The target was the PTS EIIA type-2 domain-containing protein.

Target sequence: MNIIFNSSLITLDVDCQTAEQAIERAGELLVKAQLCTDDYVSAMKQVYQNFGAYIVLDNAIAMPHARPEHGAKATGFSIITLKNPIEFGNEDFDPVTVVVAIVSNELDAHVDLIQLIATLIENDLVSVAQRSTTPQSLVNFVEPFIIKNSKGDWRC

Starting minibinder sequence: SAEKILRILLKTLKLYLEMEGSVDPDLIEKFAKAAAEAMLEAIENPGKEQILEVDASNYSEEDREILEAFLRSIERHAAERGGKLRFIIN

Predicted complex (target, then binder):
């Protein structure tokens, strides 16, 4: 499994006003990196419009995604942090400060990618991302988890 | 914890299945709850295999493939923690 992630897929302190704008900003990184089409970004916004708060997975973090047939080209994810916390509509976990947009072009890769993000959340991704001042510091945190997951090594 | 990772996996599975609108949301929720309970039971009682049947006869091919991928991942997570859990997909 090849999960694409690097500093070009990170933007810190994004200044936006709404959840849809945040999803757009995270999705633009995926498009620029050739992981998906603009149609996929539109699909992620549609999922948010239909299912709202459900994409907020845990305290302060949302994971926009859509089904692969709506324009997925590769497997990877983007991370943005928000300059101002945004209400996504989840009574338990709002406001959101970290948005991780995921995309996968293979069904087995879907589960592995979601499992990776869940593992990162369990290992304080939100706190680390909020404190990061450069994209490279966040890459340094995330990258060891990608190597372990892609090899099928132990996760905790 | 195993519980948080499982919650996120099942929440995401539920969302994928609801995106198409072909599966009754109440049935998805009942299944997600049953799967979570079965995994926790399998971990707590490693000598006994937990078996859950899943009726996927009305699923589209794409929904069925996503369901199978998630269920195999959940079985693997149980096995990694010493549990025995098996989903039978109809």
């Amino acid at each position: 499994m090849n999960i694409i992630f690097n500093s070009s897929l990170i933007t810190l302190d994004v200044d936006c006003q709404t959840a849809e704008q945040a999803i757009e900003r995270a999705g633009e990184l995926l498009v620029k990196a050739q992981l998906c089409t603009d149609d996929y970004v539109s699909a992620m916004k549609q999922v948010y419009q239909n299912f709202g708060a459900y994409i907020v997975l845990d305290n302060a973090i949302a994971m926009p995604h859509a089904r692969p047939e709506h324009g997925a080209k590769a497997t990877g994810f983007s991370i943005i942090t928000l300059k101002n916390p945004i209400e996504f509509g989840n009574e338990d976990f709002d406001p959101v400060t970290v948005v991780v947009a995921i995309v996968s072009n293979e069904l087995d890769a879907h589960v592995d990618l979601i499992q990776l993000i869940a593992t990162l959340i369990e290992n304080d991704l939100v706190s680390v991302a909020q404190r990061s001042t450069t994209p490279q510091s966040l890459v340094n945190f995330v990258e060891p988890f990608i190597i372990k997951n892609s090899k099928g090594d132990w996760r905790c | 914890s195993a519980e948080k990772i499982l919650r996120i996996l099942l929440k995401t599975l539920k969302l994928y299945l609801e995106m198409e609108g072909s599966v009754d949301p109440d049935l998805i929720e009942k299944f997600a709850k049953a799967a979570a309970e079965a995994m926790l039971e399998a971990i707590e009682n490693p000598g006994k295999e937990q078996i859950l049947e899943v009726d996927a006869s009305n699923y589209s091919e794409e929904d069925r493939e996503i369901l199978e991928a998630f269920l195999r991942s959940i079985e693997r997570h149980a096995a990694e923690r010493g549990g025995k859990l098996r989903f039978i997909i109809n």

All structures here were computer models, and every effect on binding was predicted from them rather than measured.

The first step changed the binder's Leu9 to Glu, Leu15 to Lys and Glu20 to Ile. Leu9 had rested on the target's Ile114 and Gln115, Leu15 had sat among its Val47, Phe51, Tyr54 and His65, and Glu20 had formed a salt bridge with its Arg67. The variant scored far below its parent, the starting design, and could not be placed reliably on the target. Putting charges on largely nonpolar surfaces was a plausible cause, although no single substitution could be blamed.

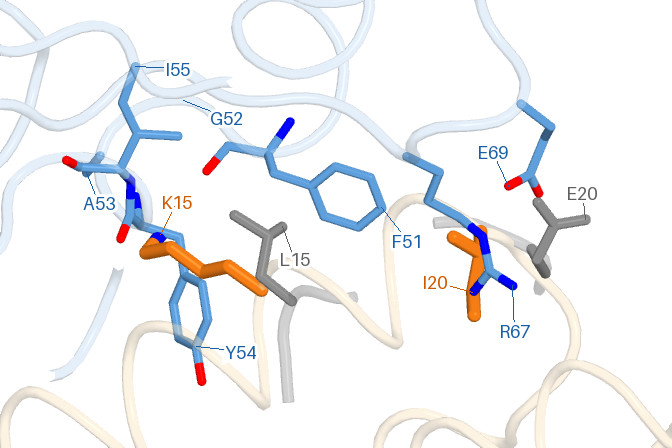
Leu15 to Lys and Glu20 to Ile are overlaid on the parent's pose near target Phe51, Tyr54, Arg67 and Glu69, with old side chains gray, new ones orange and target residues blue. Throughout, dashed lines are the polar contacts of just the one model drawn; the text follows the consensus of the predictions, so the two can differ.

The next step took Glu18 to Asp and Glu20 to Arg. In the parent, Glu18 lay against target Phe51, while Glu20 paired with target Arg67 close to target Glu69. Predicted affinity fell, and the binding mode became uncertain. An arginine facing Arg67 may have been repelled, or the shorter aspartate may have covered less of the aromatic ring.

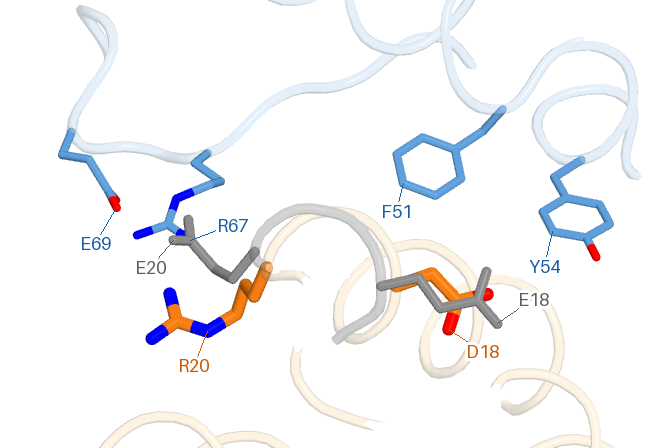
Glu20 to Arg and Glu18 to Asp are shown with target Phe51, Tyr54, Arg67 and Glu69.

Phe70, which reached from the binder's third helix to target Val111 and Ile114, was then changed to His. This substitution alone lowered predicted affinity sharply and left no dependable model of the complex. This parent apparently relied on the nonpolar packing of the phenyl ring, which a smaller, more polar ring could not replace.

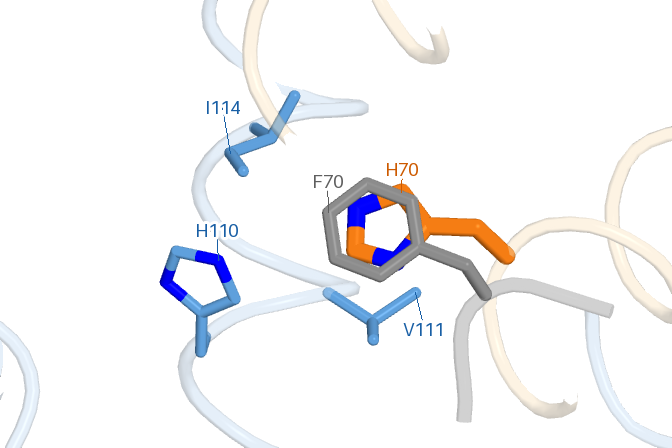
Phe70 to His appears beside target His110, Val111 and Ile114.

Leu10 to Tyr, Met19 to Ala and Glu65 to Arg came together. Met19 had packed against the target's Val47, Phe51 and Arg67, whereas Glu65 only grazed its Leu107 and Leu10 made no lasting contact. The result scored below the parent. Its position on the target was unresolved, so the loss of methionine's long side chain was only the most obvious suspect.

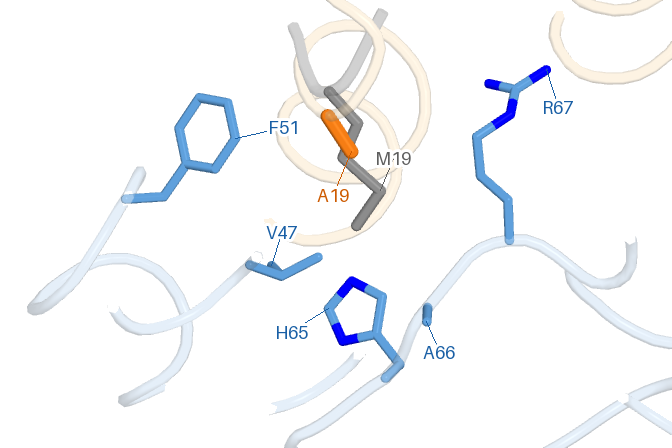
Met19 to Ala is drawn among target Val47, Phe51, His65 and Arg67.

The following step changed Glu18 to Leu, Glu62 to Asp and His77 to Phe. Glu18 had touched target Phe51, Glu62 had sat near the like charge of target Glu69, and His77 had hydrogen-bonded to target Gln115. Predicted affinity rose, and this variant became the parent. Leu18 covered target Tyr54 as well as Phe51. Asp62 was no longer close to Glu69 and brushed target Arg67, while Phe77 kept only a faint contact with Gln115. A nonpolar side chain probably suited the aromatic patch better than a carboxylate, though reduced repulsion at position 62 could also have contributed.

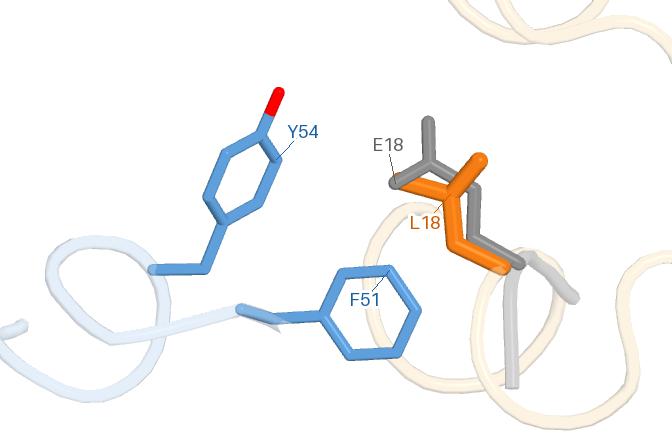
Glu18 to Leu is shown against target Phe51 and Tyr54.

Leu9, on the binder's first helix and in contact with target Ile114 and Gln115, was next changed to Arg. The variant scored far below the parent, with no trustworthy bound arrangement. In this background, the interface seemed unable to absorb a long, charged side chain in place of leucine's compact packing.

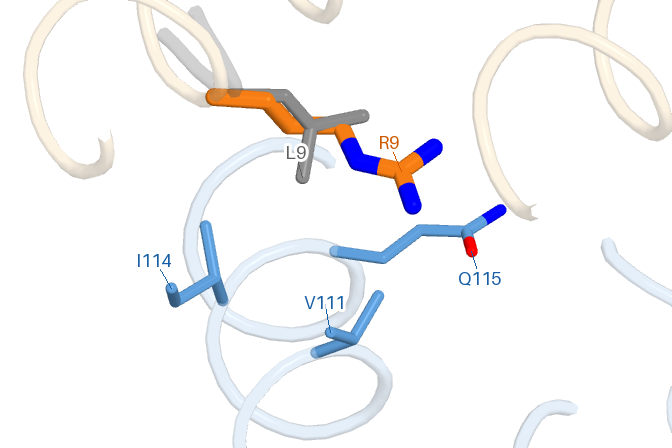
Leu9 to Arg appears with target Val111, Ile114 and Gln115.

Another step combined Tyr16 to Phe, Leu18 to Arg and Glu65 to Asp. Tyr16 had lain against the target's His65, Arg67 and His110, with a backbone hydrogen bond to Arg67. Leu18 had covered target Phe51 and Tyr54, and Glu65 had skimmed target Leu107. Predicted affinity fell. The new residues kept those same partners, and binder Met19 even gained contact with Phe51, so the contacts did not explain the loss. A charge on the aromatic patch or the missing tyrosine hydroxyl might have mattered.

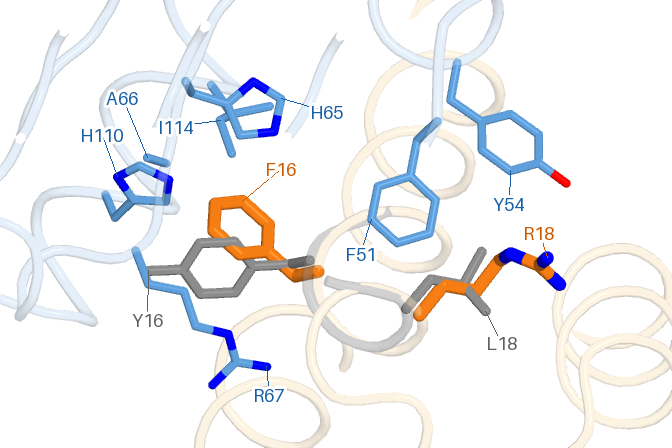
Tyr16 to Phe and Leu18 to Arg are drawn with target Phe51, Tyr54, His65, Arg67 and His110.

On the third helix, Asp63 went to Trp, Glu80 to Leu and Arg81 to Tyr. Asp63 had formed a salt bridge with target Arg67, Glu80 had just reached target Gln115, and Arg81 had no regular partner on the target. This design scored below the parent. Leu80 found target Trp154 and binder Met19 gained target Phe51, but neither new aromatic residue made a stable contact. Arg67 lost the salt bridge, its backbone hydrogen bond with binder Tyr16 and its packing with binder Glu20. That loosening probably outweighed the gains.

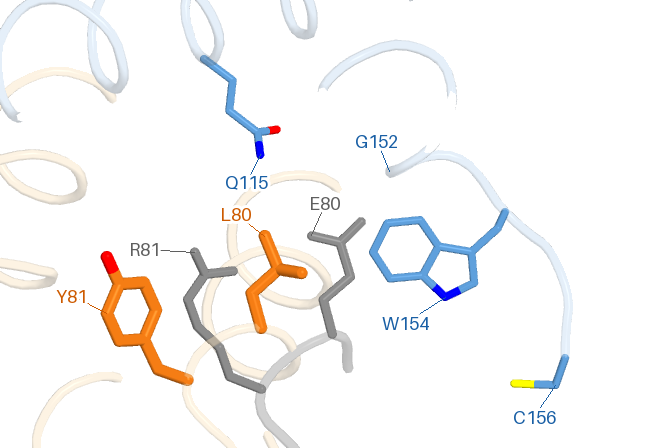
Glu80 to Leu and Arg81 to Tyr are shown with target Gln115, Gly152, Trp154 and Cys156.

Leu18 to Asp, Glu65 to Trp and Ile66 to Pro were tried next. Leu18 had packed against the target's Phe51 and Tyr54, Ile66 against its Arg67 and Leu107, and Glu65 lightly against Leu107. Predicted affinity fell steeply, and no clear docking emerged. Proline could have disrupted the third helix, and aspartate was probably a poor partner for the aromatic rings.

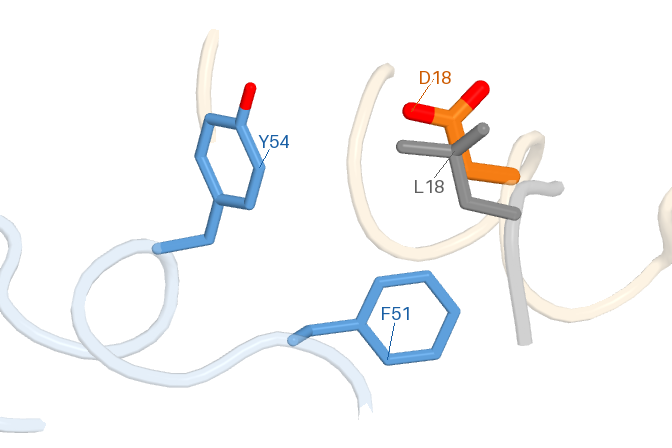
Leu18 to Asp appears next to target Phe51 and Tyr54.

The binder's Lys4, salt-bridged to target Asp58, was changed to Arg on its own. The variant scored about level with the parent and was not kept. Arg4 bridged to both Asp58 and target Glu122, and binder Ile5 picked up target Thr119. The extra pairing may have been worth little because salt bridges at the rim of an interface compete with water.

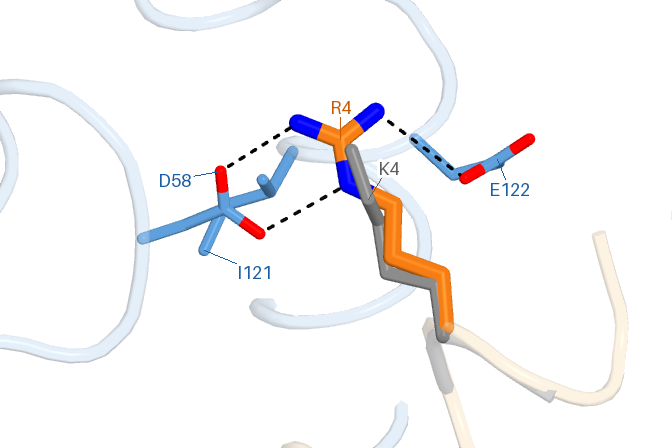
Lys4 to Arg is drawn with target Asp58, Ile121 and Glu122.

The next step took Ser1 to Tyr, Leu18 to Val and Ile66 to Trp. Ser1 had made a backbone hydrogen bond with target Glu122, Leu18 had spanned target Phe51 and Tyr54, and Ile66 had touched target Arg67 and Leu107. A large fall in predicted affinity followed. Tyr1 hardly met Glu122, Val18 reached only Phe51, and Trp66 lay against target Pro68, Leu107 and His110. Arg67 lost its salt bridge with binder Asp63 and its backbone hydrogen bond with binder Tyr16. The bulky indole may have disturbed that region while valine left part of the aromatic patch bare.

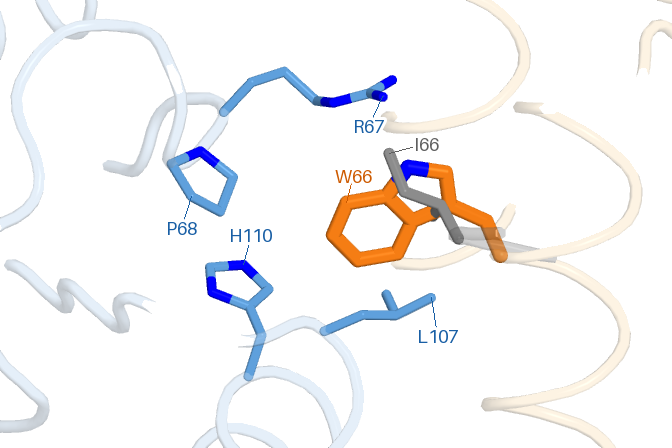
Ile66 to Trp is shown among target Arg67, Pro68, Leu107 and His110.

Ala2 to Pro, Lys4 to Arg and Met39 to Phe were then combined. Of the old residues, only Lys4 consistently touched the target, through its salt bridge with Asp58. The variant scored above the parent and replaced it. Arg4 paired with target Asp58 and Glu122 and leaned on target Ile121, while Pro2 and Phe39 stayed out of the interface. Since Arg4 alone had made no clear difference, the gain may have involved effects on the start of the first helix or on the binder's own packing.

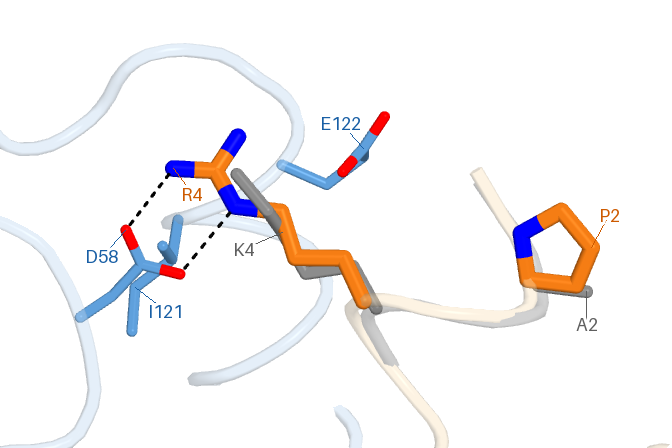
Lys4 to Arg and Ala2 to Pro appear with target Asp58, Ile121 and Glu122.

Tyr16 was next changed to Asp. Its ring had packed against the target's His65, Arg67 and His110, and the residue had made a hydrogen bond to His110 and a backbone hydrogen bond to Arg67. Predicted affinity rose sharply, and the substitution was carried forward. Asp16 gave up the ring's packing and hydrogen-bonded to both histidines. Nearby, binder Met19 gained contact with His65, and binder Leu15 lost target Val47. A small carboxylate probably matched this polar site, with its histidines and neighbouring positive charge, better than a large aromatic group did.

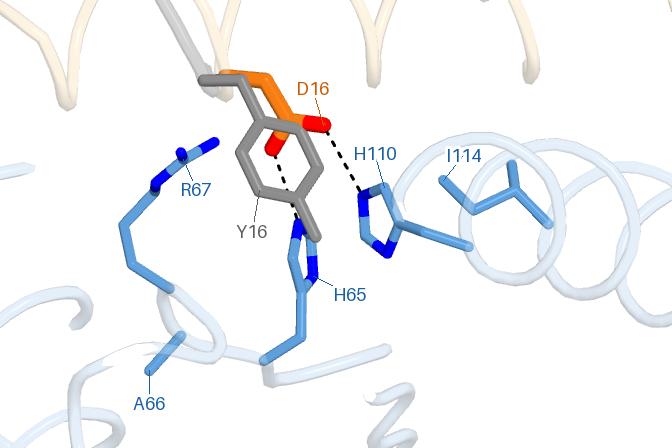
Tyr16 to Asp is drawn with target His65, Arg67, His110 and Ile114.

Leu15 to Met, Glu20 to Lys and Ser73 to Arg followed. Leu15 had rested on target Phe51 and Tyr54, Glu20 had paired with target Arg67 near target Glu69, and Ser73 had hydrogen-bonded to target Gln115. Predicted affinity was essentially unchanged, so the parent stayed. Met15 touched target Tyr54 and Ile55, and Lys20 put a like charge beside Arg67. Arg73 kept the bond to Gln115, packed against target Val111 and formed a salt bridge with target Asp112. Gains there may have offset losses on the first helix.

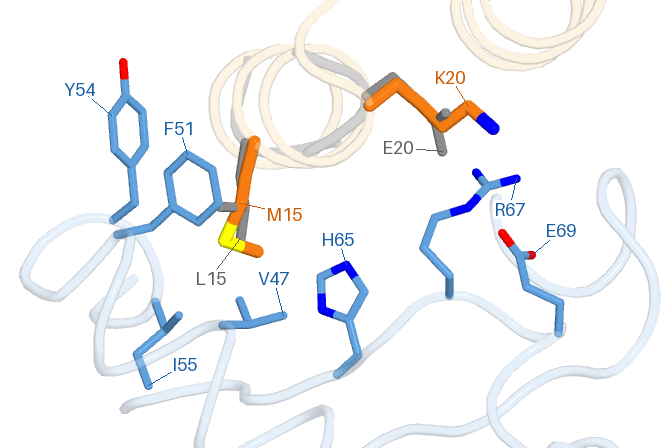
Leu15 to Met and Glu20 to Lys are shown with target Phe51, Tyr54, Ile55, Arg67 and Glu69.

The next step changed Asp16 to Tyr and Leu18 to Glu, restoring the starting residues. Asp16 had bonded to the target's His65 and His110, and Leu18 had covered its Phe51 and Tyr54. The pair scored far below the parent. Tyr16 recovered its former contacts and binder Met19 and Ile66 gained some packing, but Glu18 did not reach Tyr54. The result agreed with the earlier steps at these positions and suggested that matching the local chemistry mattered more than adding contacts.

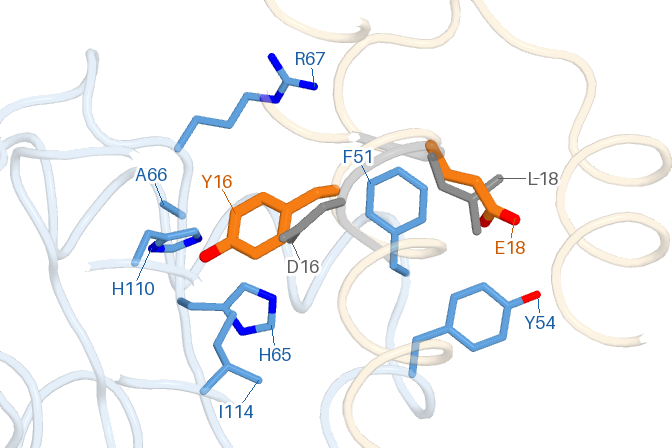
Asp16 to Tyr and Leu18 to Glu appear with target Phe51, Tyr54, His65, Arg67 and His110.

The binder's Ile5, which sat against target Ala118, Thr119 and Glu122, was changed to Leu. Predicted affinity fell. Leu5 held on to Ala118 and Glu122 but lost Thr119. Because these side chains share the same size and nonpolar character, isoleucine's branching probably fitted this stretch of target helix more closely.

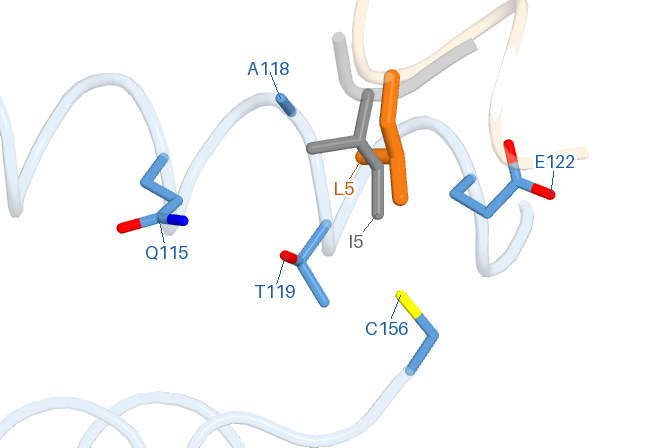
Ile5 to Leu is drawn beside target Ala118, Thr119 and Glu122.

Glu20 to Ser was then paired with Phe70 to His. Glu20 had formed its salt bridge with target Arg67 while lying near the like charge of target Glu69, and Phe70 had packed against target Val111 and Ile114. This variant scored above the parent, and both substitutions were kept. Ser20 only brushed Arg67, and His70 retained Val111 but not Ile114. Binder Lys11 gained target Leu57, and binder Ala69 gained Val111. His70 alone had been very costly in the starting design, so its effect appeared to depend on context. Serine may have eased repulsion from Glu69, or the intervening substitutions may have made the phenyl ring dispensable.

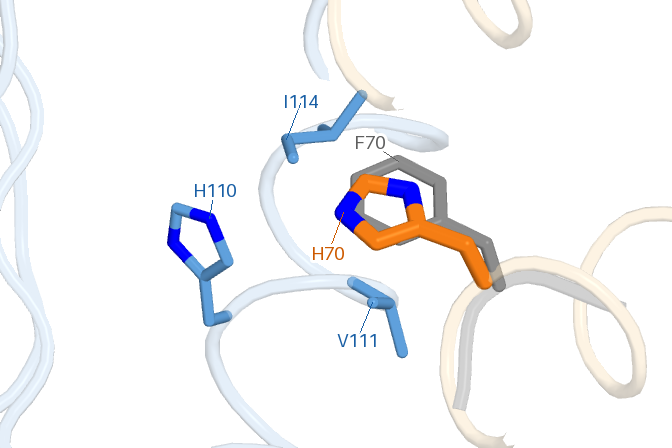
Phe70 to His is shown with target His110, Val111 and Ile114.

A further step changed Ser1 to Gly, Leu9 to Arg and Glu80 to Gln. Ser1 had made a backbone hydrogen bond with target Glu122, Leu9 had lain on target Ile114 and Gln115, and Glu80 had grazed Gln115. The variant scored about the same as the parent, which was retained. Gly1 preserved the backbone bond, and Arg9 kept leucine's partners while hydrogen-bonding to Gln115. Gln80 bonded to the backbone of target Gly152 and Trp154 and packed against the latter. Meanwhile, binder Ala69 lost target Val111, and binder Ser73 lost its bond to Gln115. Arg9 had been very damaging earlier, so either Gln80 compensated or this parent was more tolerant, as far as could be inferred.

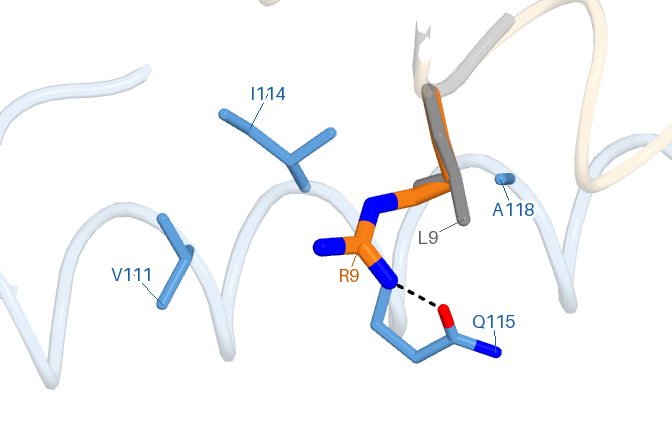
Leu9 to Arg appears among target Val111, Ile114, Gln115 and Ala118.

The best design overall was the one produced by Glu20 to Ser and Phe70 to His. It also carried Ala2 to Pro, Lys4 to Arg, Tyr16 to Asp, Glu18 to Leu, Met39 to Phe, Glu62 to Asp and His77 to Phe. It scored far above the starting design, and its interface was modelled with confidence.

Final minibinder sequence: SPERILRILLKTLKLDLLMSGSVDPDLIEKFAKAAAEAFLEAIENPGKEQILEVDASNYSEDDREILEAHLRSIERFAAERGGKLRFIIN

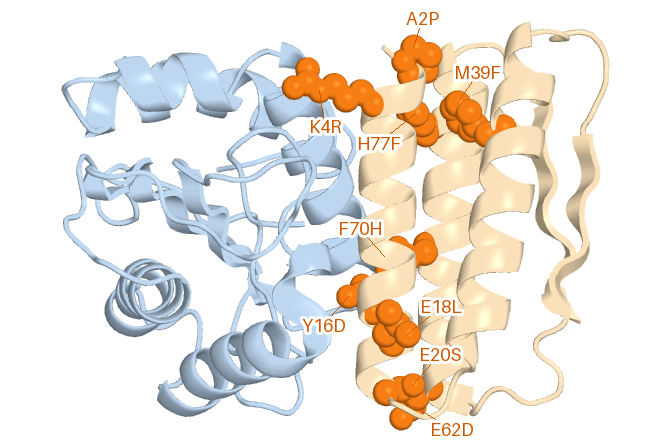
The whole final complex is shown with the target pale blue, the binder pale orange and side chains that differ from the start as orange spheres.

The predictions favored an interface carried mainly by the binder's first helix. Their clearest preference was for a small acidic residue, aspartate, at position 16, bonded to target His65 and His110. Around it they favored nonpolar side chains: Leu15 and Leu18 on target Phe51 and Tyr54, Met19 on target Val47, His65 and Arg67, and isoleucine over leucine at position 5 beside target Ala118. The binder's Ile8, Leu9, Lys11 and Thr12 completed that face, although only Leu9 among them was varied. Its basic residues at positions 4 and 7 met target Asp58, with lysine and arginine about equal at position 4. The third helix added Ala69, His70 and Ser73 around target Val111, and a salt bridge from Arg76 to target Asp112. Small, neutral serine sufficed at binder position 20, near the target's oppositely charged Arg67 and Glu69.

The predictions went against variants with a charged or shorter residue at binder position 18, alanine at 19, tryptophan at 63 or 66, or proline at 66, though each of those came with other substitutions. A charge at position 9 and a polar ring at 70 were risks that depended on the background: arginine and histidine there sharply lowered predicted affinity when tried alone, and were tolerated only in later parents alongside other changes.